Designing a minibinder for a Nitrosomonas prophage regulatory protein

How can a small protein grip a surface where positive charges, polar groups and hydrophobic side chains lie close together? Covering nonpolar surface is generally favorable, but polar groups taken out of water need new partners. A site on a prophage regulatory protein from Nitrosomonas poses this problem for a helical binder of 79 residues.

Target sequence, possibly one domain of the protein: MQEISFKKKPAVLEQTSFSHANLYLRIRKGKFPHPVKIGSSSVWIDSEVNTVCRAMAAGYTDDQLKELVAKLEADRKNVVQ

Starting binder: MTLAEMSQDDRDAFELLAIFARERGGISAFVESIFKGDEDDDYAESVRTILKSALRLARKNPDVFREFLRERGFADLLQ

In silico complex, binder last:
């Protein structure tokens, strides 16, 4: 069973090898999930980052990534689904 | 500096700037909005920092930025 955990921006950049601007551009284009806000801090859900990284490694197209990211973010609101 | 000489990170920052500017109704409207932001949110502050740096680079290299906008499908931002 995998536990739910969060990671901060430096760990995201290290895992993805994205540059700073590229990370935010991908988020803006819907190709990477938004962080969740905890107080004033923004952190990424570890399982979501891992899922997107696996999809990129599998050769997902931009449209496939956008669909995946939209589902991941939608599932946040429906934790009982 | 030429468009070909730009780092990928700088080109990505230009694209991010262009997207935000289009959403705000143009570069001038966007500039006004970026300096009004005061969200208590480190994500928003990080994005704002990238956009301010991109804007400074664009202002120092206006012909390069205009070429970028034309080539990347943001010609609507050219006035």
């Amino acid at each position: 069973m995998q536990e739910i955990s969060f990671k901060k921006k430096p760990a995201v950049l290290e895992q993805t090898s994205f540059s700073h601007a590229n990370l935010y551009l991908r988020i803006r284009k819907g190709k990477f999930p938004h962080p969740v806000k905890i107080g004033s801090s923004s952190v990424w859900i570890d399982s979501e980052v891992n899922t997107v990284c696996r999809a990129m490694a599998a050769g997902y197209t931009d449209d496939q990534l956008k669909e995946l990211v939209a589902k991941l973010e939608a599932d946040r609101k429906n934790v009982v689904q | 500096m030429t468009l070909a000489e730009m780092s990928q990170d700088d080109r990505d920052a230009f694209e991010l700037l262009a997207i935000f500017a289009r959403e705000r109704g143009g570069i001038s409207a966007f500039v006004e909005s970026i300096f009004k932001g005061d969200e208590d949110d480190d994500y928003a502050e990080s994005v704002r920092t990238i956009l301010k740096s991109a804007l400074r680079l664009a202002r120092k290299n206006p012909d390069v930025f205009r070429e970028f906008l034309r080539e990347r499908g943001f010609a609507d931002l050219l006035q």

Every structure and every effect on binding described here comes from computation rather than measurement. Each mutant is made from the running best, initially the starting binder, and compared with it. All swaps are in the binder.

1. Is predicted binding gained or reduced with E15S/E23K? Result: Reduced. In binder helix 1, Ser15 still touches target Leu25 but lacks the salt bridge that Glu15 makes with target Lys29. Lys23 replaces a salt bridge to target Arg28 with two positive charges side by side. This basic patch probably prefers acidic partners, though the two effects cannot be separated. The starting binder stays.

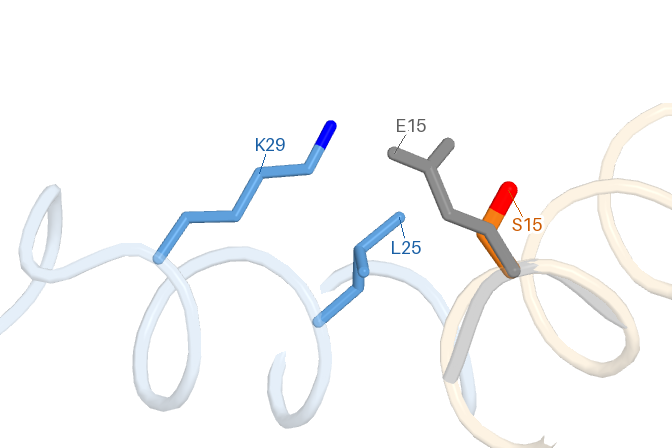
E15S beside target Leu25 and Lys29, with the old side chain gray, the new one orange and target residues blue. Here and below, any dashes link polar atoms that lie close in one sampled model; the text counts only contacts that most of the models share.

2. Does D12S/A13W gain or lose predicted affinity compared with the running best? Result: It loses a great deal. In helix 1, Asp12 lies against target Ala21, Asn22 and Leu25 and hydrogen-bonds to Asn22, whereas Ser12 reaches only Ala21. Trp13 also presses on Ala21, which loses its contacts with binder Asp9 and Ile50. Reduced coverage, crowding by the large ring, or both may be responsible. Neither swap is kept.

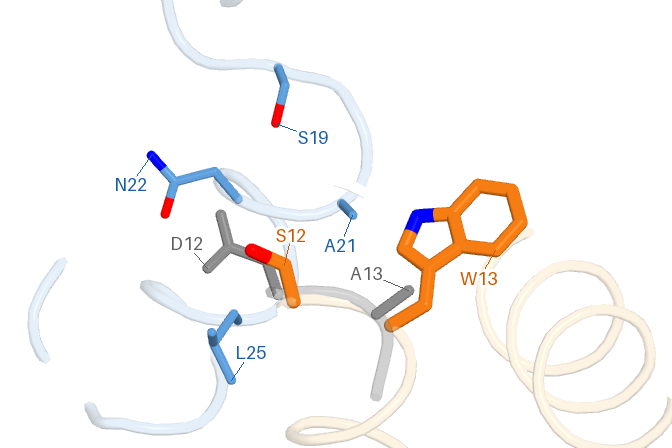
D12S/A13W with target Ser19, Ala21, Asn22 and Leu25.

3. For modelled binding, is D42E an upgrade or a downgrade? Result: An upgrade. In helix 3, Glu42 keeps the contact with target Ser41 and the hydrogen bonds to the backbone of Ser40 and Ser42. Binder residues 41 and 42 stop bonding to the Ser42 side chain, but binder Tyr43 gains a backbone hydrogen bond to Ser42 and a contact with target His34. The extra methylene may let this segment settle more comfortably. D42E joins the running best.

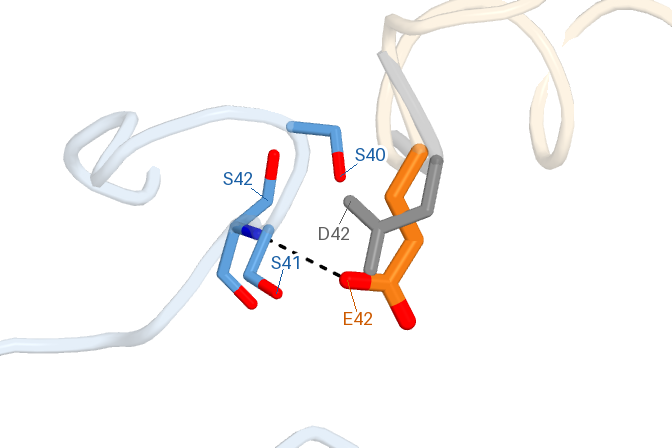
D42E with target Ser40, Ser41 and Ser42.

4. Is binding expected to be gained or reduced with D40I? Result: Greatly reduced. Asp40, in a binder loop, only grazes target Lys37 and Ser40, and Ile40 finds no lasting partner. Binder Glu42 loses its backbone hydrogen bond with target Ser40, although binder Ser46 gains a bond to target Lys9. A branched hydrophobic residue may distort the loop leading into helix 3. Asp40 stays.

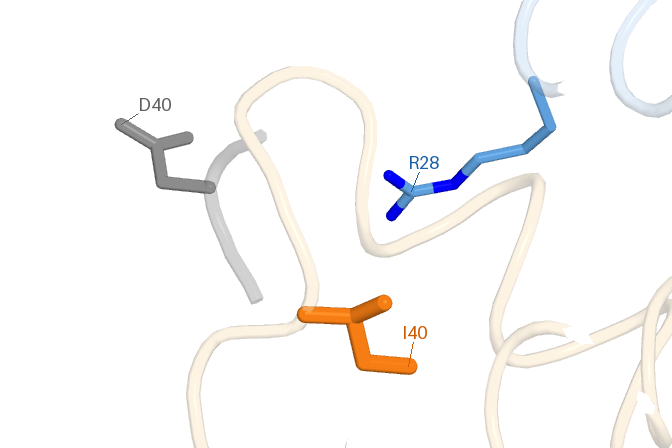
D40I with target Arg28, the old binder superimposed on the new pose.

5. Compared with the running best, does F20Y/E45R gain or lose computed affinity? Result: It gains affinity. Tyr20 in helix 1 rests on target Arg28 as Phe20 does, and position 45 in helix 3 has no stable target contact either way. The only new contact is a hydrogen bond from binder Ser46 to target Lys9, so the contacts do not reveal which swap helps. Both are carried forward.

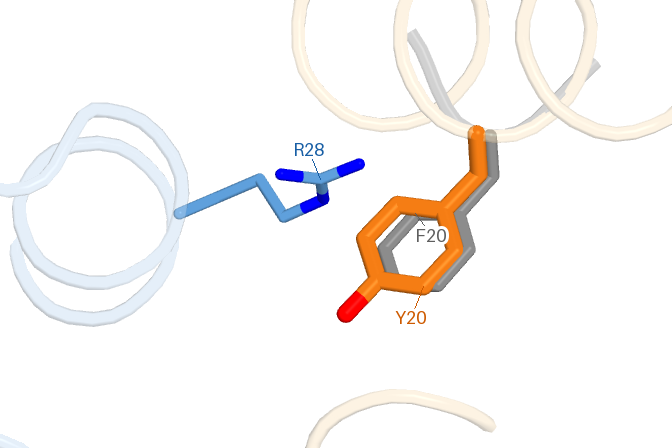
F20Y with target Arg28.

6. Is D41L/S46P a predicted upgrade or downgrade for binding? Result: A downgrade. In the binder loop, Leu41 gives up the packing and salt bridge of Asp41 with target Lys37. In helix 3, Pro46 still touches target Tyr24 but cannot hydrogen-bond to Lys9 as serine does. Between them, binder Glu42 and Tyr43 lose their hydrogen bonds to target Ser40 and Ser42. Lost polar groups and helix strain from proline could both contribute. The mutant is dropped.

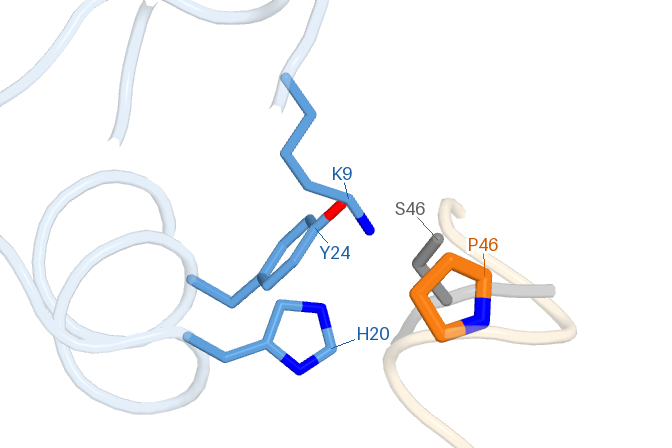
S46P with target Lys9, His20 and Tyr24.

7. With D12N/S46D, is modelled binding gained or reduced? Result: Gained. Asp46 in helix 3 turns the hydrogen bond with target Lys9 into a salt bridge and adds a hydrogen bond to target Tyr24. Asn12 in helix 1 preserves the packing of Asp12 but not its bond to target Asn22, while binder Asp9 gains packing on target Ala21 and a bond to the Asn22 backbone. The new charge pair is a plausible cause, though it is not tested alone. Both swaps enter the running best.

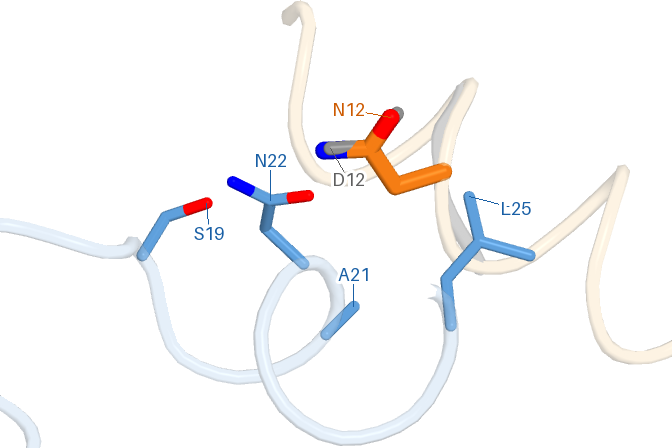
D12N with target Ser19, Ala21, Asn22 and Leu25.

8. Is R48K/T49S expected to gain or lose affinity? Result: Neither; affinity is roughly conserved. These helix 3 swaps keep a positive charge and a hydroxyl, respectively, and neither position engages the target steadily before or after. The running best stands.

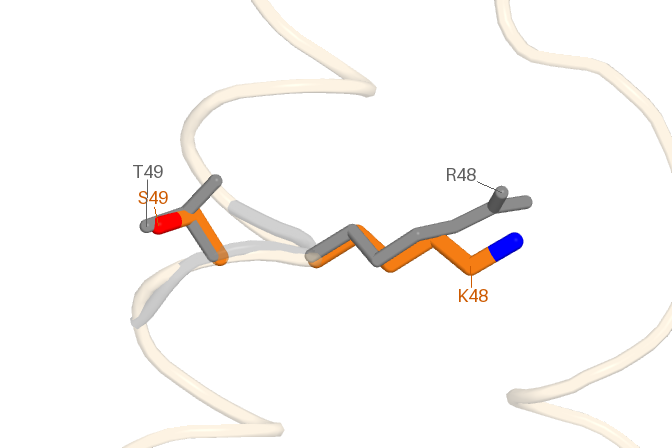
R48K/T49S, with no target residue near enough to draw.

9. For predicted binding, is E15W/L16Y an upgrade or a downgrade? Result: A large downgrade. In helix 1, Trp15 retains contact with target Leu25 but forfeits the Lys29 salt bridge. Tyr16 meets target Tyr24, Leu25 and Arg28, as Leu16 does. Further along the helix, binder Asp9 loses its packing on target Ser19 and Ala21 and its bond to the Ala21 backbone, suggesting that the bulkier rings shift the helix. Both swaps are discarded.

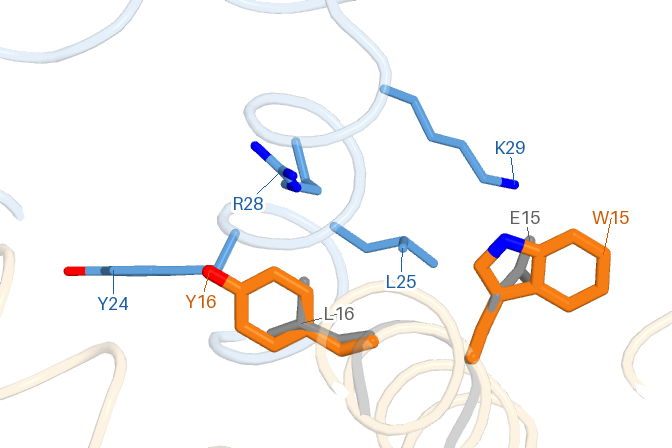
E15W/L16Y with target Tyr24, Leu25, Arg28 and Lys29.

10. Is computed binding gained or reduced with F14W/G37S? Result: Neither; it's essentially unchanged. Position 14 in helix 1 and position 37 in a binder loop make no persistent target contact in either form, which probably explains why the added bulk matters little. Neither swap is adopted.

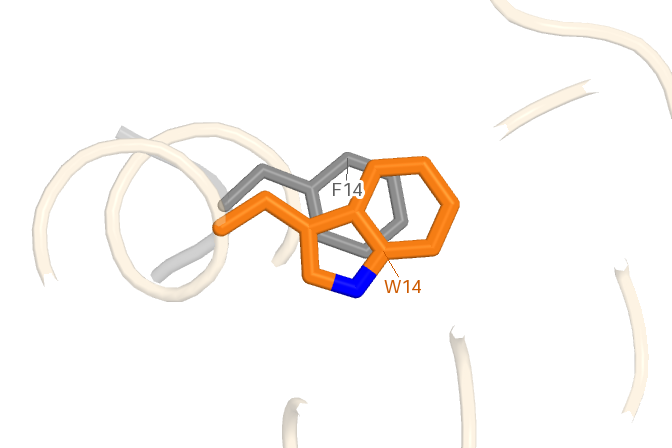
F14W, with no target residue within drawing range.

11. Does D9S gain or lose modelled affinity against the running best? Result: It loses affinity. Asp9 in helix 1 hydrogen-bonds to target Ser19 and the backbone of Ala21 and Asn22, while Ser9 merely brushes Ser19 and Ala21. Binder Ile19 also loses contact with target Lys29. A carboxylate suits the exposed backbone NH groups at the start of a target helix, and the short, neutral serine is probably a poor substitute. Asp9 stays.

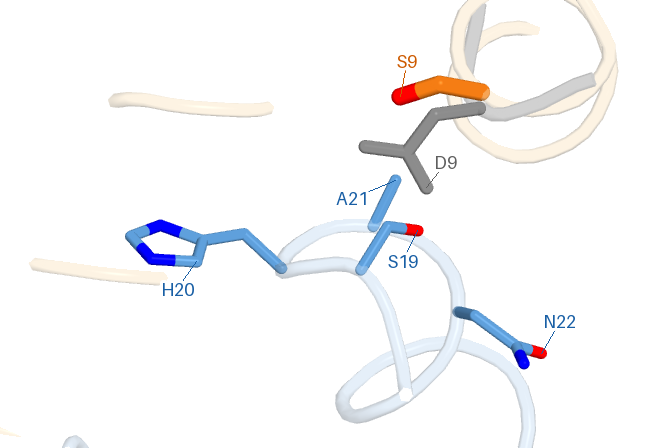
D9S with target Ser19, His20, Ala21 and Asn22.

12. Is L16P/E23Q expected to upgrade or downgrade binding? Result: A severe downgrade. In the running best, helix 1 sets Leu16 against target Tyr24, Leu25 and Arg28, and pairs Glu23 with Arg28. The mutant cannot be placed reliably on the target, so its contacts are unknown. Proline may disrupt the helix, and glutamine lacks the charge for a salt bridge. The pair is dropped.

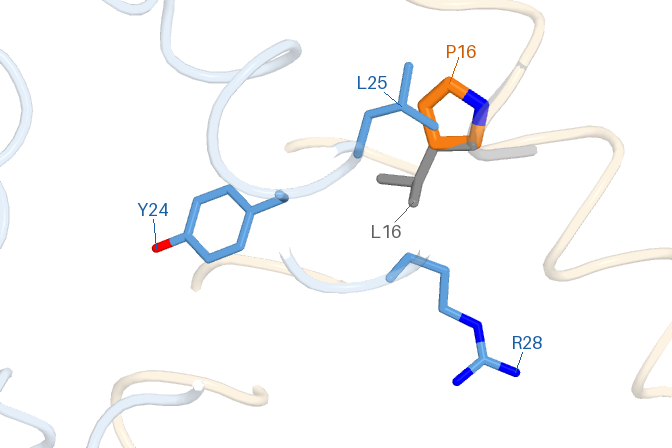
L16P with target Tyr24, Leu25 and Arg28.

13. With E15A/E42D, is predicted binding gained or reduced? Result: Sharply reduced. Ala15 in helix 1 touches target Leu25 but cannot pair with Lys29. Asp42 in helix 3 recovers its bond to the side chain of target Ser42, while binder Tyr43 loses its contact with target His34 and its backbone bond to Ser42. Removing a salt bridge and undoing an earlier gain probably both count. Glu15 and Glu42 remain.

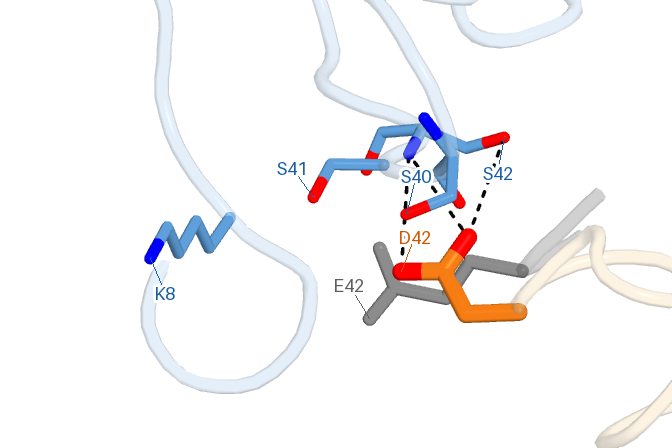
E42D with target Lys8, Ser40, Ser41 and Ser42.

14. Does G37S/D76E gain or lose computed affinity? Result: Neither; it stays about level. Binder loop position 37 and helix 5 position 76 have no regular partner on the target, with either the old or the new side chains. The running best is unchanged.

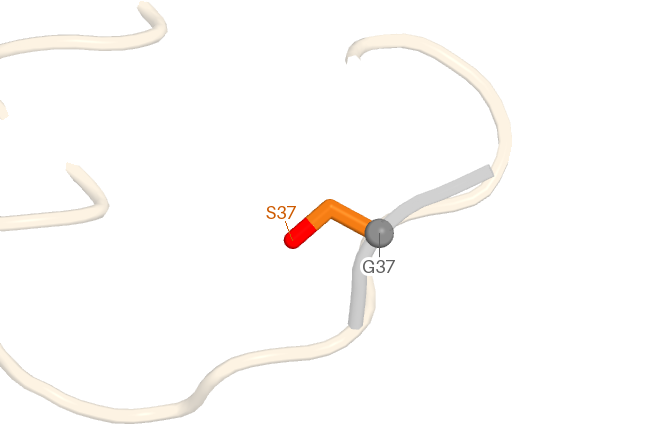
G37S, with no target residue close enough to show.

15. For modelled binding, is S33A/R72N an upgrade or a downgrade? Result: Neither; a sideways move. Position 33 in helix 2 makes no lasting target contact. In helix 4, Asn72 removes a positive charge near target Lys29 without forming a new contact, which suggests that any repulsion from Arg72 is mild. The swaps are not kept.

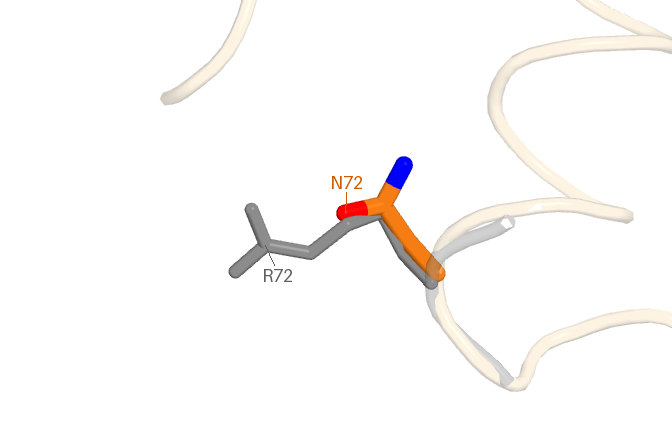
R72N, with no target residue near enough to appear.

16. Is binding predicted to be gained or reduced with I19T/Y20L? Result: Reduced. In helix 1, Ile19 leans on target Lys29, whereas the smaller, more polar Thr19 only skims Leu25 and Arg28. Leu20 keeps the contact with target Arg28. Elsewhere, binder Asp9 loses packing on target Ala21 and its bond to Asn22, and binder Tyr43 parts from target His34. Looser helix packing may spread across the interface, though either swap could cause it. The running best holds.

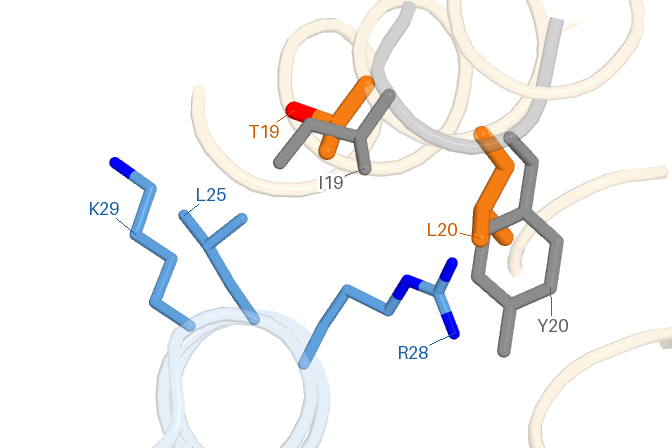
I19T/Y20L with target Leu25, Arg28 and Lys29.

17. Is Y20E/R45Y expected to gain or lose affinity? Result: Neither; affinity is about the same. Glu20 in helix 1 keeps the packing on target Arg28 and adds a salt bridge to it, but binder Ile19 loses contact with target Lys29, and these changes may cancel. Position 45 in helix 3 still has no steady target partner. Neither swap is carried forward.

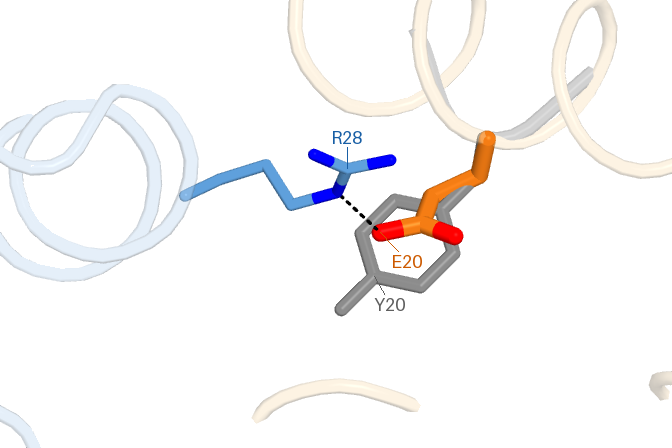
Y20E with target Arg28.

The best design overall is mutant 7, which carries D12N/F20Y/D42E/E45R/S46D. It is predicted to bind far better than the starting binder, and its interface is modelled with confidence.

Final binder: MTLAEMSQDDRNAFELLAIYARERGGISAFVESIFKGDEDDEYARDVRTILKSALRLARKNPDVFREFLRERGFADLLQ

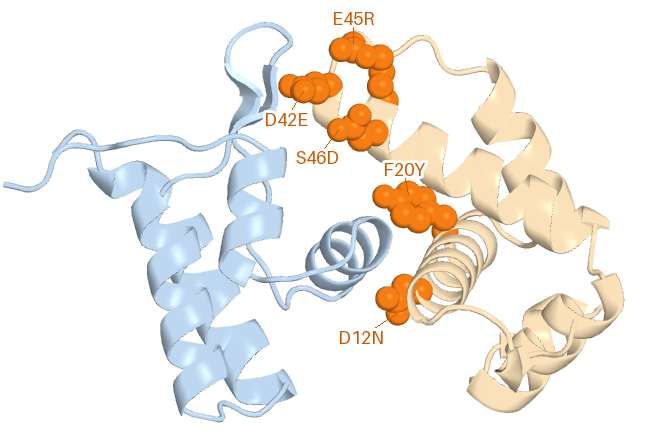
The final complex, with the target pale blue, the binder pale orange and side chains that differ from the start as orange spheres.

What does this target want from a binder? The predictions favor a hydrophobic center edged with acids. In the center, binder Leu16, Tyr43, Val47 and Ile50 surround target Tyr24, although the last three are never swapped. At the edge, binder Glu15, Glu23 and Asp46 pair with target Lys29, Arg28 and Lys9, respectively, and binder Asp9 caps the target helix at Ala21 and Asn22.

Along helix 1, the favored design has Asn12 covering target Ala21, Asn22 and Leu25, and a hydrophobic Ile19 against target Lys29. Position 20 appears to accept tyrosine or glutamate beside target Arg28. Facing target Ser40 to Ser42, the predictions prefer glutamate to aspartate at binder position 42, with Asp40 and Asp41 retained in the preceding loop.

They disfavor serine at binder position 9 and isoleucine at 40. Paired swaps also argue, less directly, against removing the acids at 15, 23 and 41, shrinking residues 12 and 19, adding large rings at 13, 15 and 16, or putting proline in the contacting helices. Swaps away from the interface mostly leave predicted binding unchanged, but binder Asp40 shows that a residue can matter while hardly touching the target.